A tryptophan on a strand of the molybdopterin synthase catalytic subunit marks this binding site, and the second helix of a 63-residue, three-helix minibinder lies across it.

Target sequence: MPPYSRTATRSPSCPRSQAADPGRYRMNADVRLLQSPLDASGELAAFTAAHRAAGGVVSFLGQVREGDGVEALELRHYGPLTEPAMRALGESVLERWSLEGLLILHRAGVMEPGDPIVLVAAAARHRRDAFAAADFAMDHLKSESWFWKREKADGAWRWIEPREQDYADIARWA

Starting binder: MEELYEKLNKKSLREVRKIFKALTMRLFEKQEEGSSEEIEKDIEEIEEILDVVVEVILEKLKQ

The predicted pose of the binder on its target:
């Protein structure tokens, strides 16, 4: 009797599209900017449990590197842009690959060595799509990074990325 | 600010992103300077420019 093994294939007759599941048109990326600790293992477990139709899941976990006397890391974001830009990235990934699910989590705030910073996971029926999507998402998160990093060592904070332009460059645009 | 939008819109996403990063870094530095009427005014001026920069970036990300 498991004629309705079902799961994804039910049913109800999808409305009018005979070849496509309506859910395919409206799959949502789970994109969140977190200002509290990222539970990477719990998030990944939940993601895989939610996408059992995927033949493969590829994930990348970035974490605060330990060493060099670093006591803490702070990642700042700019609210009006950072999370919207992350969402735009998620949409771009979904447009490029056929995925069962996409997860993009990025933490901001103060972190310690070993703390998770970013978790990207892509679920797809074909592993090649999952690998490509995760790789693309991480490449763009790093290259279009909307975060600023500073490190604490010897009790003092220091911004890691040097300033590329000063106030005078901006003033000439006003 | 419409003139600023048009000037920024002619630039590439990469160029506008550099401007965004520099402006926000300056904003963060101003926020660390403490709290005074002069500092708050400087912050407001930066944020007004950033509003336009953000709008341009988000529009370009849709393309």
């Amino acid at each position: 009797m498991p004629p309705y093994s079902r799961t994804a294939t039910r049913s109800p007759s999808c409305p009018r599209s005979q070849a496509a599941d309506p859910g395919r048109y409206r799959m949502n990326a789970d994109v969140r900017l977190l200002q509290s600790p990222l539970d990477a293992s719990g998030e990944l477990a939940a993601f895989t449990a939610a996408h059992r139709a995927a033949g493969g899941v590829v994930s990348f976990l970035g974490q605060v590197r330990e060493g060099d006397g670093v006591e803490a890391l702070e990642l700042r974001h700019y609210g009006p842009l950072t999370e919207p830009a992350m969402r735009a990235l998620g949409e771009s990934v979904l447009e490029r690959w056929s995925l069962e699910g996409l997860l993009i989590l990025h933490r901001a705030g103060v972190m310690e060595p070993g703390d998770p910073i970013v978790l990207v996971a892509a679920a797809a029926r074909h592993r090649r799509d999952a690998f490509a999507a995760a790789d693309f998402a991480m490449d763009h998160l790093k290259s279009e990074s909307w975060f600023w990093k500073r490190e604490k060592a010897d009790g003092a904070w220091r911004w890691i990325e040097p300033r590329e332009q000063d106030y005078a460059d901006i003033a000439r645009w006003a | 600010m419409e003139e600023l939008y048009e000037k920024l819109n002619k630039k590439s996403l990469r160029e506008v992103r550099k401007i965004f990063k520099a402006l926000t870094m300056r904003l963060f530095e101003k926020q660390e300077e403490g709290s005074s009427e002069e500092i708050e005014k400087d912050i407001e001026e930066i944020e007004e420019i950033l509003d336009v920069v953000v709008e341009v970036i988000l529009e370009k990300l849709k393309q």

All structures and effects on binding here are computed estimates, and none has been checked by experiment. Residues numbered up to 63 below belong to the binder, and higher numbers to the target. Each design is compared with the parent sequence, the best so far, and its swaps are kept only if it does better.

Problem: What happens with tyrosine in place of Phe20 and isoleucine in place of Met25, both on helix 2?

Solution: Predicted binding is reduced. Tyr20 keeps the old ring's contacts with target Tyr78, Leu81, Trp146 and Trp148, but the shorter Ile25 loses Arg163, and the binder shifts. Either swap could be responsible.

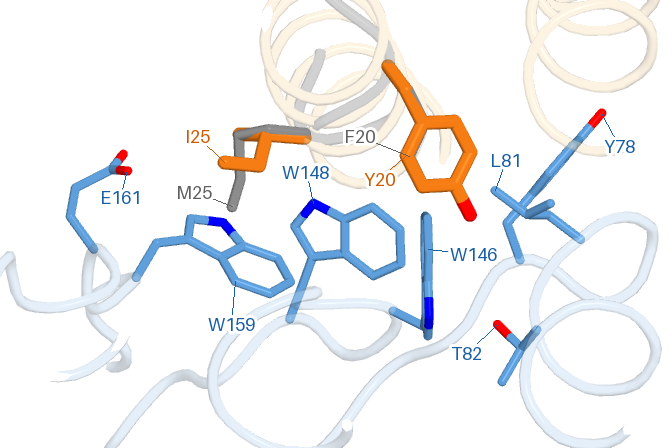
Tyrosine in place of Phe20 and isoleucine in place of Met25 near Tyr78, Trp148 and Trp159, with old side chains gray, new ones orange and target residues blue. In every panel, a dashed line is a polar contact in that particular model; the text goes by what most predictions agree on, which may be fewer bonds.

Problem: How does helix 2 fare with aspartate in place of Lys21 and glutamine in place of Arg26?

Solution: The design is expected to be a much weaker binder. Lys21 hydrogen-bonds to the target backbone at Ser145 and Phe147 and pairs with Glu161; the short, negative aspartate only grazes Trp148. Gln26 also gives up Tyr167.

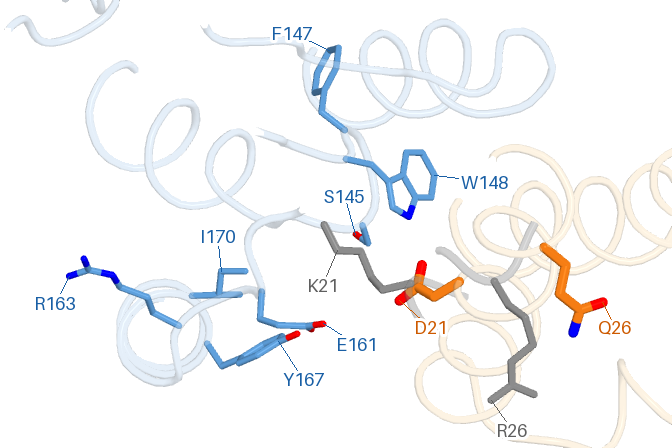
Aspartate in place of Lys21 and glutamine in place of Arg26, with target Ser145, Phe147, Glu161 and Tyr167.

Problem: What about asparagine in place of Thr24 and lysine in place of Glu29, on the same helix?

Solution: The modelled interface deteriorates sharply. Asn24 still rests against Tyr78 and Trp148 but lacks threonine's hydrogen bond to the latter, while reversing the charge at 29 removes a salt bridge to Arg163.

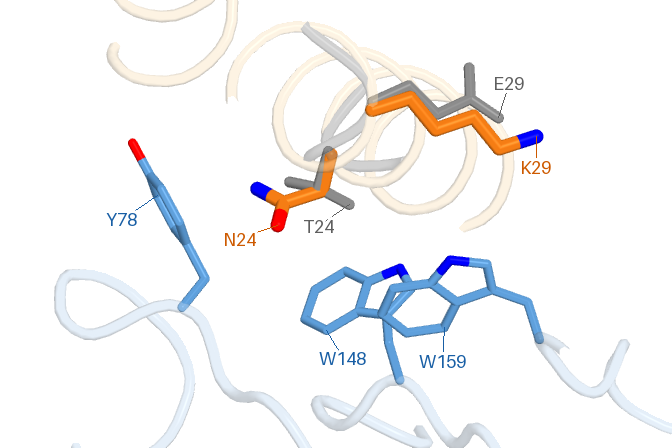
Asparagine in place of Thr24 and lysine in place of Glu29, with target Tyr78, Trp148 and Trp159.

Problem: What follows from lysine in place of Glu32 on helix 2 and tyrosine in place of Leu50 on helix 3?

Solution: Predicted binding is greatly reduced. A positive lysine cannot keep glutamate's salt bridges to Arg76 and Arg150. Tyr50 still meets target Tyr78, but Thr24 and Leu27 lose that ring.

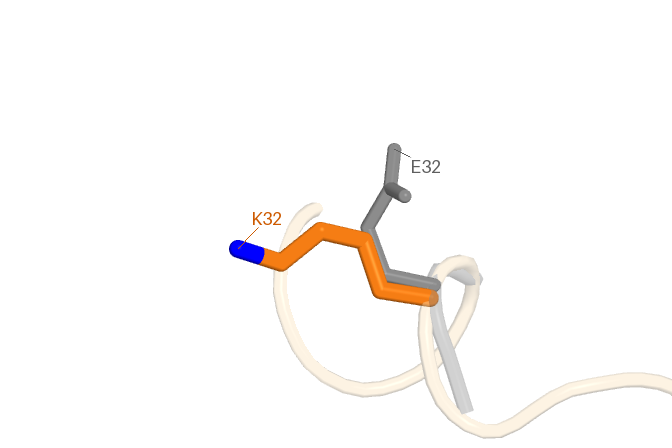
Lysine in place of Glu32, with no target residue near enough to draw.

Problem: Suppose we put valine in place of Leu27 and isoleucine in place of Leu50?

Solution: A weaker binder is expected. Both leucines lean on target Tyr78; Ile50 stays in contact, Val27 does not, and the binder repositions. Side chains that branch close to the backbone may fit less well here.

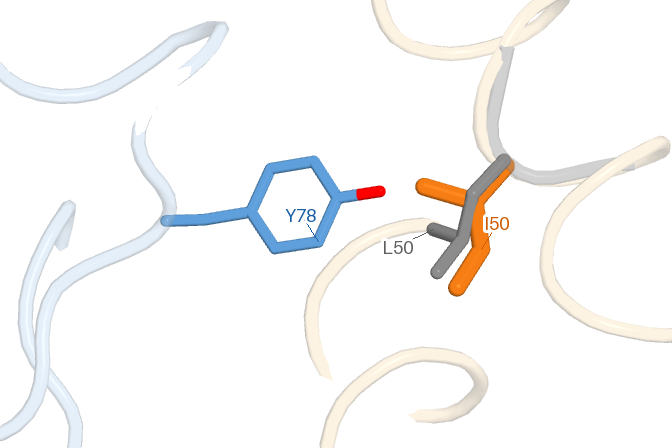
Isoleucine in place of Leu50, beside target Tyr78.

Problem: What comes of methionine in place of Ile19 and isoleucine in place of Met25, along helix 2?

Solution: The modelled interface deteriorates. Position 19 loses only a faint touch on Trp173, while Ile25 keeps Trp148 and Trp159 but again misses Arg163. Two setbacks sharing this swap suggest that methionine's reach is useful at 25.

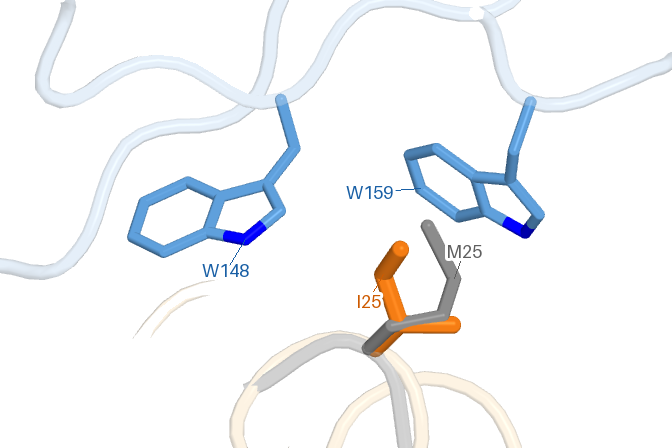
Isoleucine in place of Met25, beside target Trp148 and Trp159.

Problem: How does helix 2 respond to proline in place of Arg26 and asparagine in place of Glu29?

Solution: Predicted binding is essentially unchanged, although proline usually strains a helix. Their respective contacts with Tyr167 and Arg163 vanish, and binder Arg14 picks up Tyr167. This suggests that the earlier large losses owe more to positions 21 and 24.

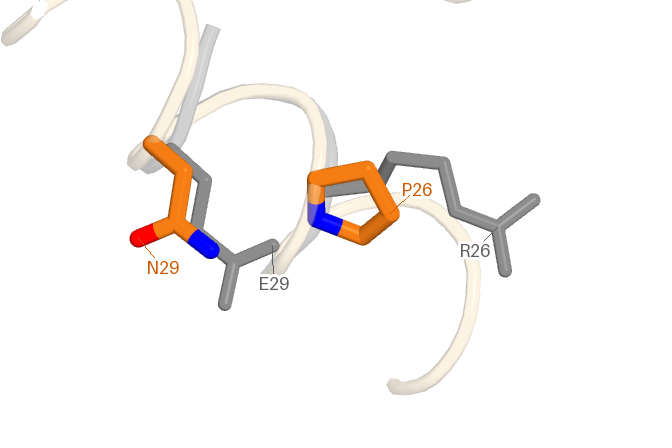
Proline in place of Arg26 and asparagine in place of Glu29, with no target residue close enough to show.

Problem: What do histidine in place of Lys18, on helix 2, and tyrosine in place of Leu50 do?

Solution: They greatly reduce predicted binding. Neither residue at 18 holds the target. As in the other Tyr50 design, Thr24 and Leu27 lose Tyr78 and Val54 loses Pro80, so the bulky ring probably disturbs its neighbours' packing.

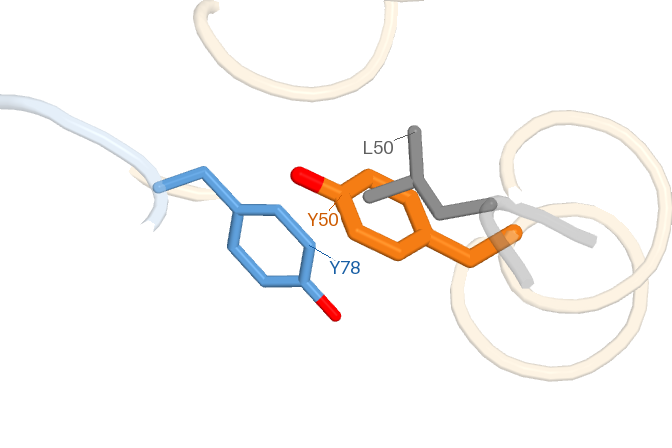
Tyrosine in place of Leu50, against target Tyr78.

Problem: What of isoleucine in place of Phe28 on helix 2, with tyrosine in place of Leu61 in the binder's tail?

Solution: This is expected to be a weaker binder. Ile28 loses the phenyl ring's contact with Trp148. Tyr61 hydrogen-bonds to Glu144 and Trp146, but Arg17, Phe20 and Ile57 all lose Trp146, so the new bonds may come at the price of packing.

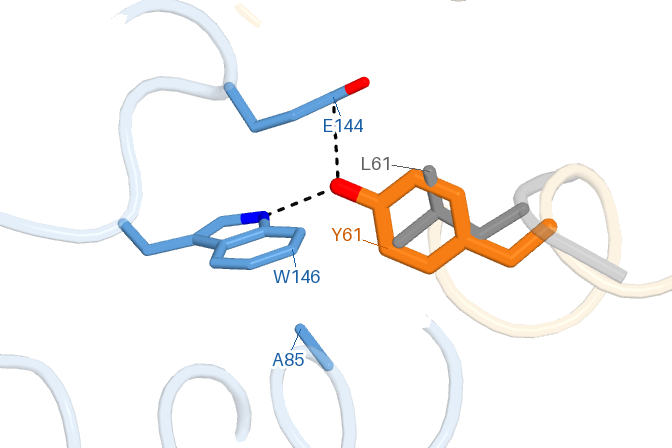
Tyrosine in place of Leu61, with target Ala85, Glu144 and Trp146.

Problem: Where do phenylalanine in place of Thr24 and, on helix 3, methionine in place of Ile57 lead?

Solution: The modelled interface deteriorates. The large Phe24 reaches Arg76 and His77 but has no hydroxyl to bond with Trp148, and Met57 loses Trp146. The binder also shifts, and Lys21 loses its bond to Phe147.

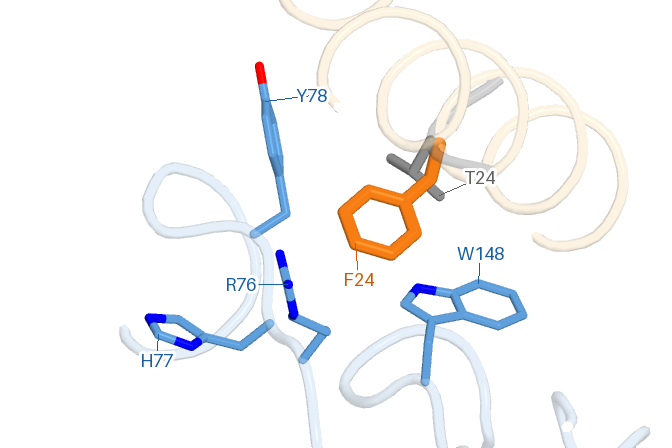
Phenylalanine in place of Thr24, among target Arg76, His77, Tyr78 and Trp148.

Problem: What changes with alanine in place of Lys21 and methionine in place of Leu23, on helix 2?

Solution: Predicted binding is reduced. Alanine's methyl group can supply neither lysine's hydrogen bonds nor its salt bridge, and Met23 loses leucine's contact with Ile170. A new salt bridge from Arg17 to Glu144 apparently does not compensate.

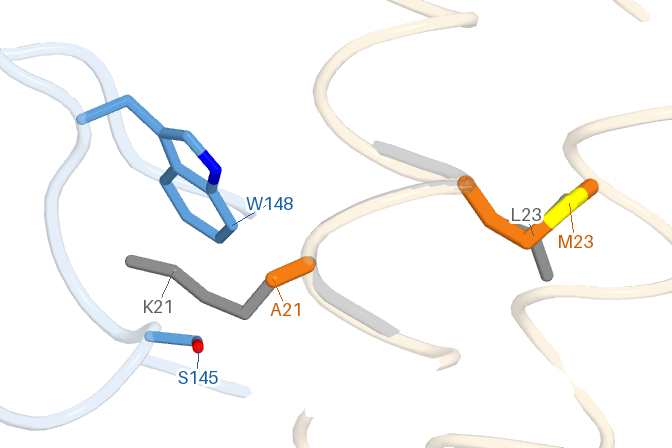
Alanine in place of Lys21 and methionine in place of Leu23, with target Ser145 and Trp148.

Problem: And with glutamate in place of Lys18 and asparagine in place of Leu23?

Solution: We expect a weaker binder. Glu18 only brushes Tyr167, and polar Asn23 gives up hydrophobic contact with Ile170. Nearby, Lys21 trades its bond to the Phe147 backbone for one to Tyr167.

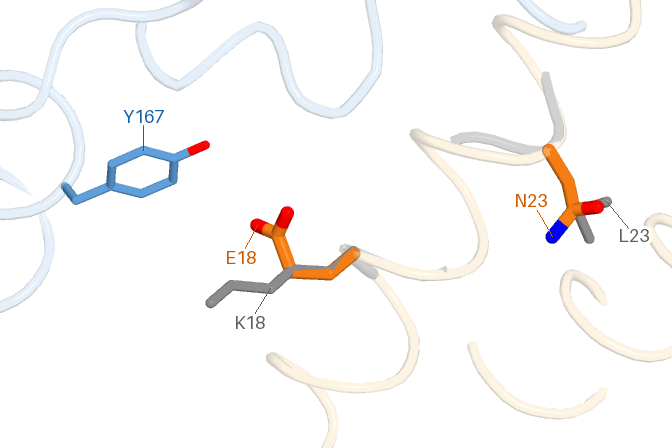
Glutamate in place of Lys18 and asparagine in place of Leu23, with target Tyr167.

Problem: How do methionine in place of Arg26 and isoleucine in place of Leu27 compare with the parent sequence?

Solution: The modelled interface holds about level. Met26 leaves Tyr167 and Ile27 only skims Tyr78, so neither original contact appears essential.

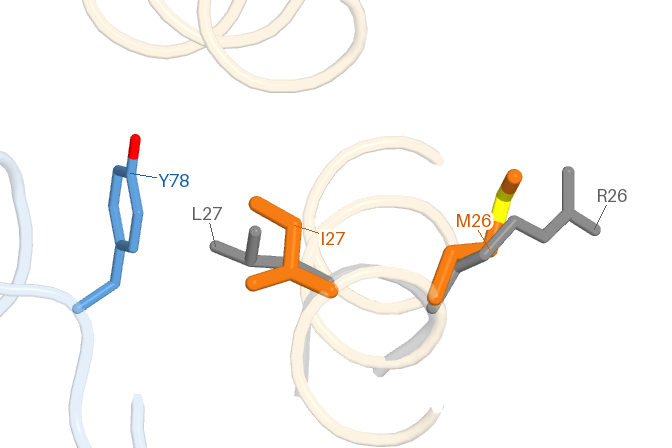
Methionine in place of Arg26 and isoleucine in place of Leu27, with target Tyr78.

Problem: What results from asparagine in place of Leu4, on helix 1, and arginine in place of Lys18?

Solution: Predicted binding is about the same. Asn4 loses leucine's contact with Trp173, which seems dispensable, and position 18 stays positive and without a lasting partner.

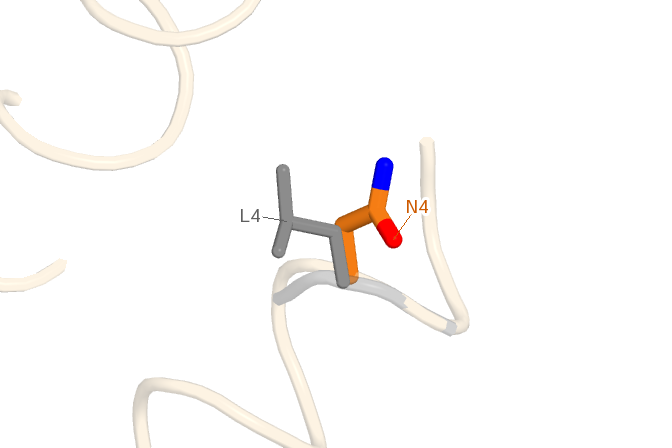
Asparagine in place of Leu4, with no target residue within drawing distance.

Problem: What happens with arginine in place of Lys21 and, on helix 3, lysine in place of Glu47?

Solution: Predicted binding is improved, and both swaps enter the parent sequence. Arg21 loses the Glu161 salt bridge but keeps the bonds to the target backbone and adds packing against Ser145 and Pro162; elsewhere, Arg14 pairs with Glu164. Position 47 hardly meets Tyr78 either way, so arginine's broad, hydrogen-donating tip is the likelier cause, though it is not tested alone.

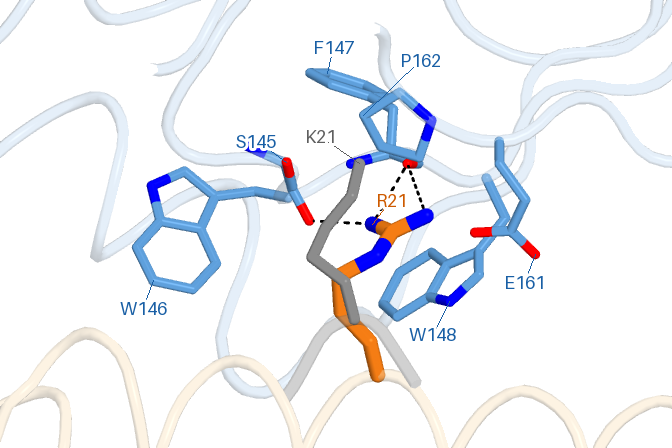
Arginine in place of Lys21, with target Ser145, Phe147, Trp148 and Pro162.

Problem: How does this parent sequence take isoleucine in place of Phe28 and aspartate in place of Glu32?

Solution: The modelled interface deteriorates markedly. Ile28 again loses Trp148, as does the hydrogen bond from Arg21's backbone. Asp32 keeps its charge and its bridge to Arg76 but misses Arg150, plausibly because it is one carbon shorter.

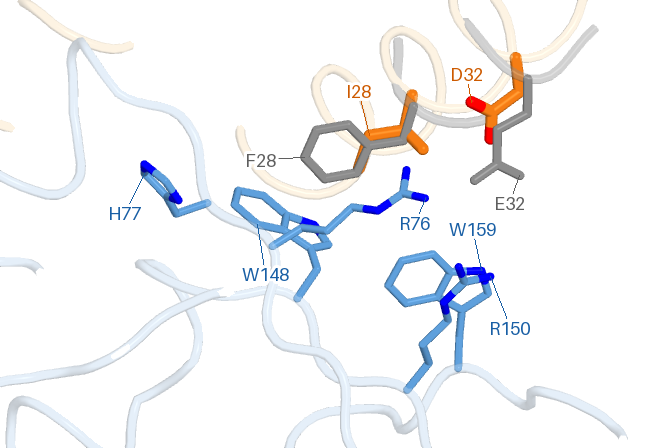
Isoleucine in place of Phe28 and aspartate in place of Glu32, with target Arg76, Trp148 and Arg150.

Problem: What about valine in place of Arg21 and methionine in place of Phe28?

Solution: A far weaker binder is expected. Val21 touches Trp148, but its nonpolar side chain cannot bond to the target backbone. Met28 exchanges Trp148 for Trp159, and Glu32 loses Arg150.

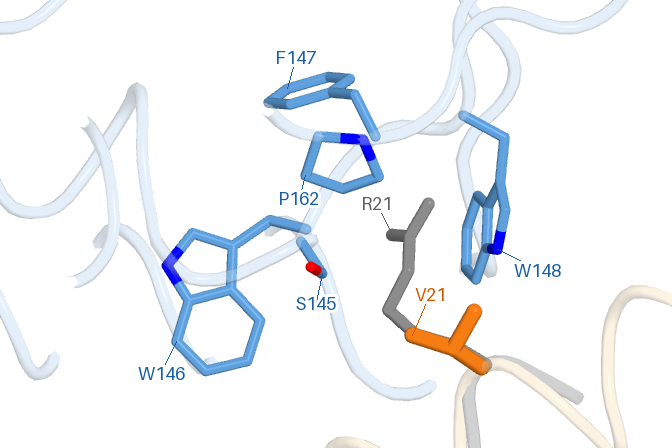
Valine in place of Arg21, with target Ser145, Phe147 and Trp148.

Problem: Suppose we try tyrosine in place of Phe28 and threonine in place of Leu61?

Solution: Predicted binding is sharply reduced. Tyr28 retains Arg76 and Trp148, whereas the small, polar Thr61 loses Ala85, Ala88 and Trp146. Arg17 and Phe20 also leave Trp146, which points toward the tail swap without clearing Tyr28.

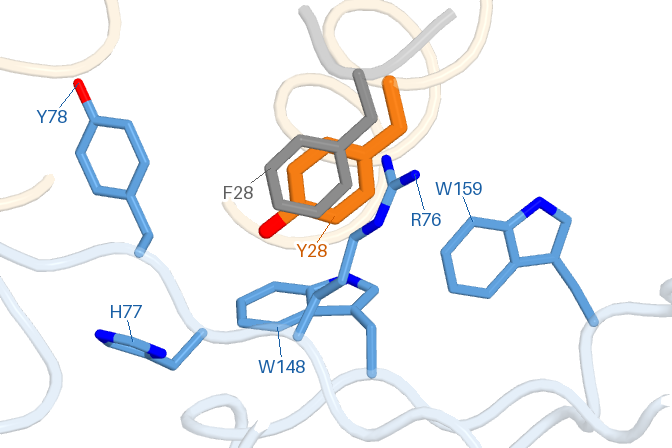
Tyrosine in place of Phe28, with target Arg76, Trp148 and Trp159.

Problem: What follows from glutamate in place of Phe20 and tyrosine in place of Gln63, at the tail's tip?

Solution: The design is expected to be a stronger binder, and both swaps are kept. Gln63 has no lasting partner, but Tyr63 settles among Ala88, Leu89, Ser92, Phe136, His140 and Trp146. It hydrogen-bonds to Trp146 and the Ala85 backbone, while its own backbone bonds to Arg96. Glu20 keeps Leu81 and Trp148 but loses Tyr78 and Trp146, so the gain probably comes from the ring filling this largely hydrophobic pocket.

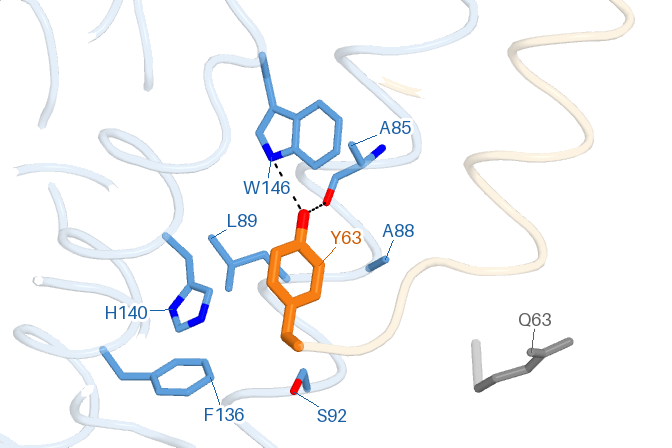
Tyrosine in place of Gln63, among target Ala85, Leu89, Phe136, His140 and Trp146.

This design is the best overall. It carries Glu20, Arg21, Lys47 and Tyr63, its interface is modelled with confidence, and its predicted binding is greatly improved over the start.

Final binder: MEELYEKLNKKSLREVRKIERALTMRLFEKQEEGSSEEIEKDIEEIKEILDVVVEVILEKLKY

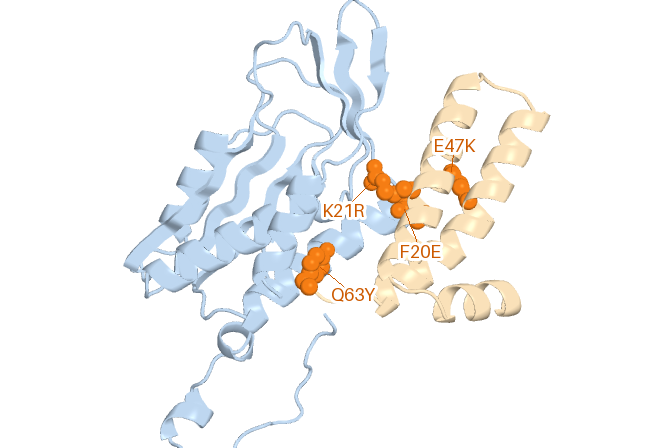
The whole final complex, with the target pale blue, the binder pale orange and side chains that differ from the start as orange spheres.

What, then, does this target want? On binder helix 2, the predictions favor a long, positive hydrogen-bond donor at 21, preferably arginine, facing the target backbone around Ser145. They favor small Thr24 and aromatic Phe28 against Trp148, flexible Met25 beside Trp159, and a glutamate at 32 long enough to bridge Arg76 and Arg150. Further along, they favor Leu50 against Tyr78, aliphatic side chains at 54, 57 and 58 over Leu81 and Pro84, Leu61 beside Ala85, and a tyrosine at 63 in the pocket by Trp146.

Because the swaps come in pairs, each preference is an inference. Positions 4 and 26 look tolerant, and 20 need not be aromatic, at least alongside Tyr63. The predictions argue against short side chains at 21, replacing Leu23, Thr24 or Phe28, shortening or reversing the acid at 32, a bulky ring at 50, and a small polar residue at 61.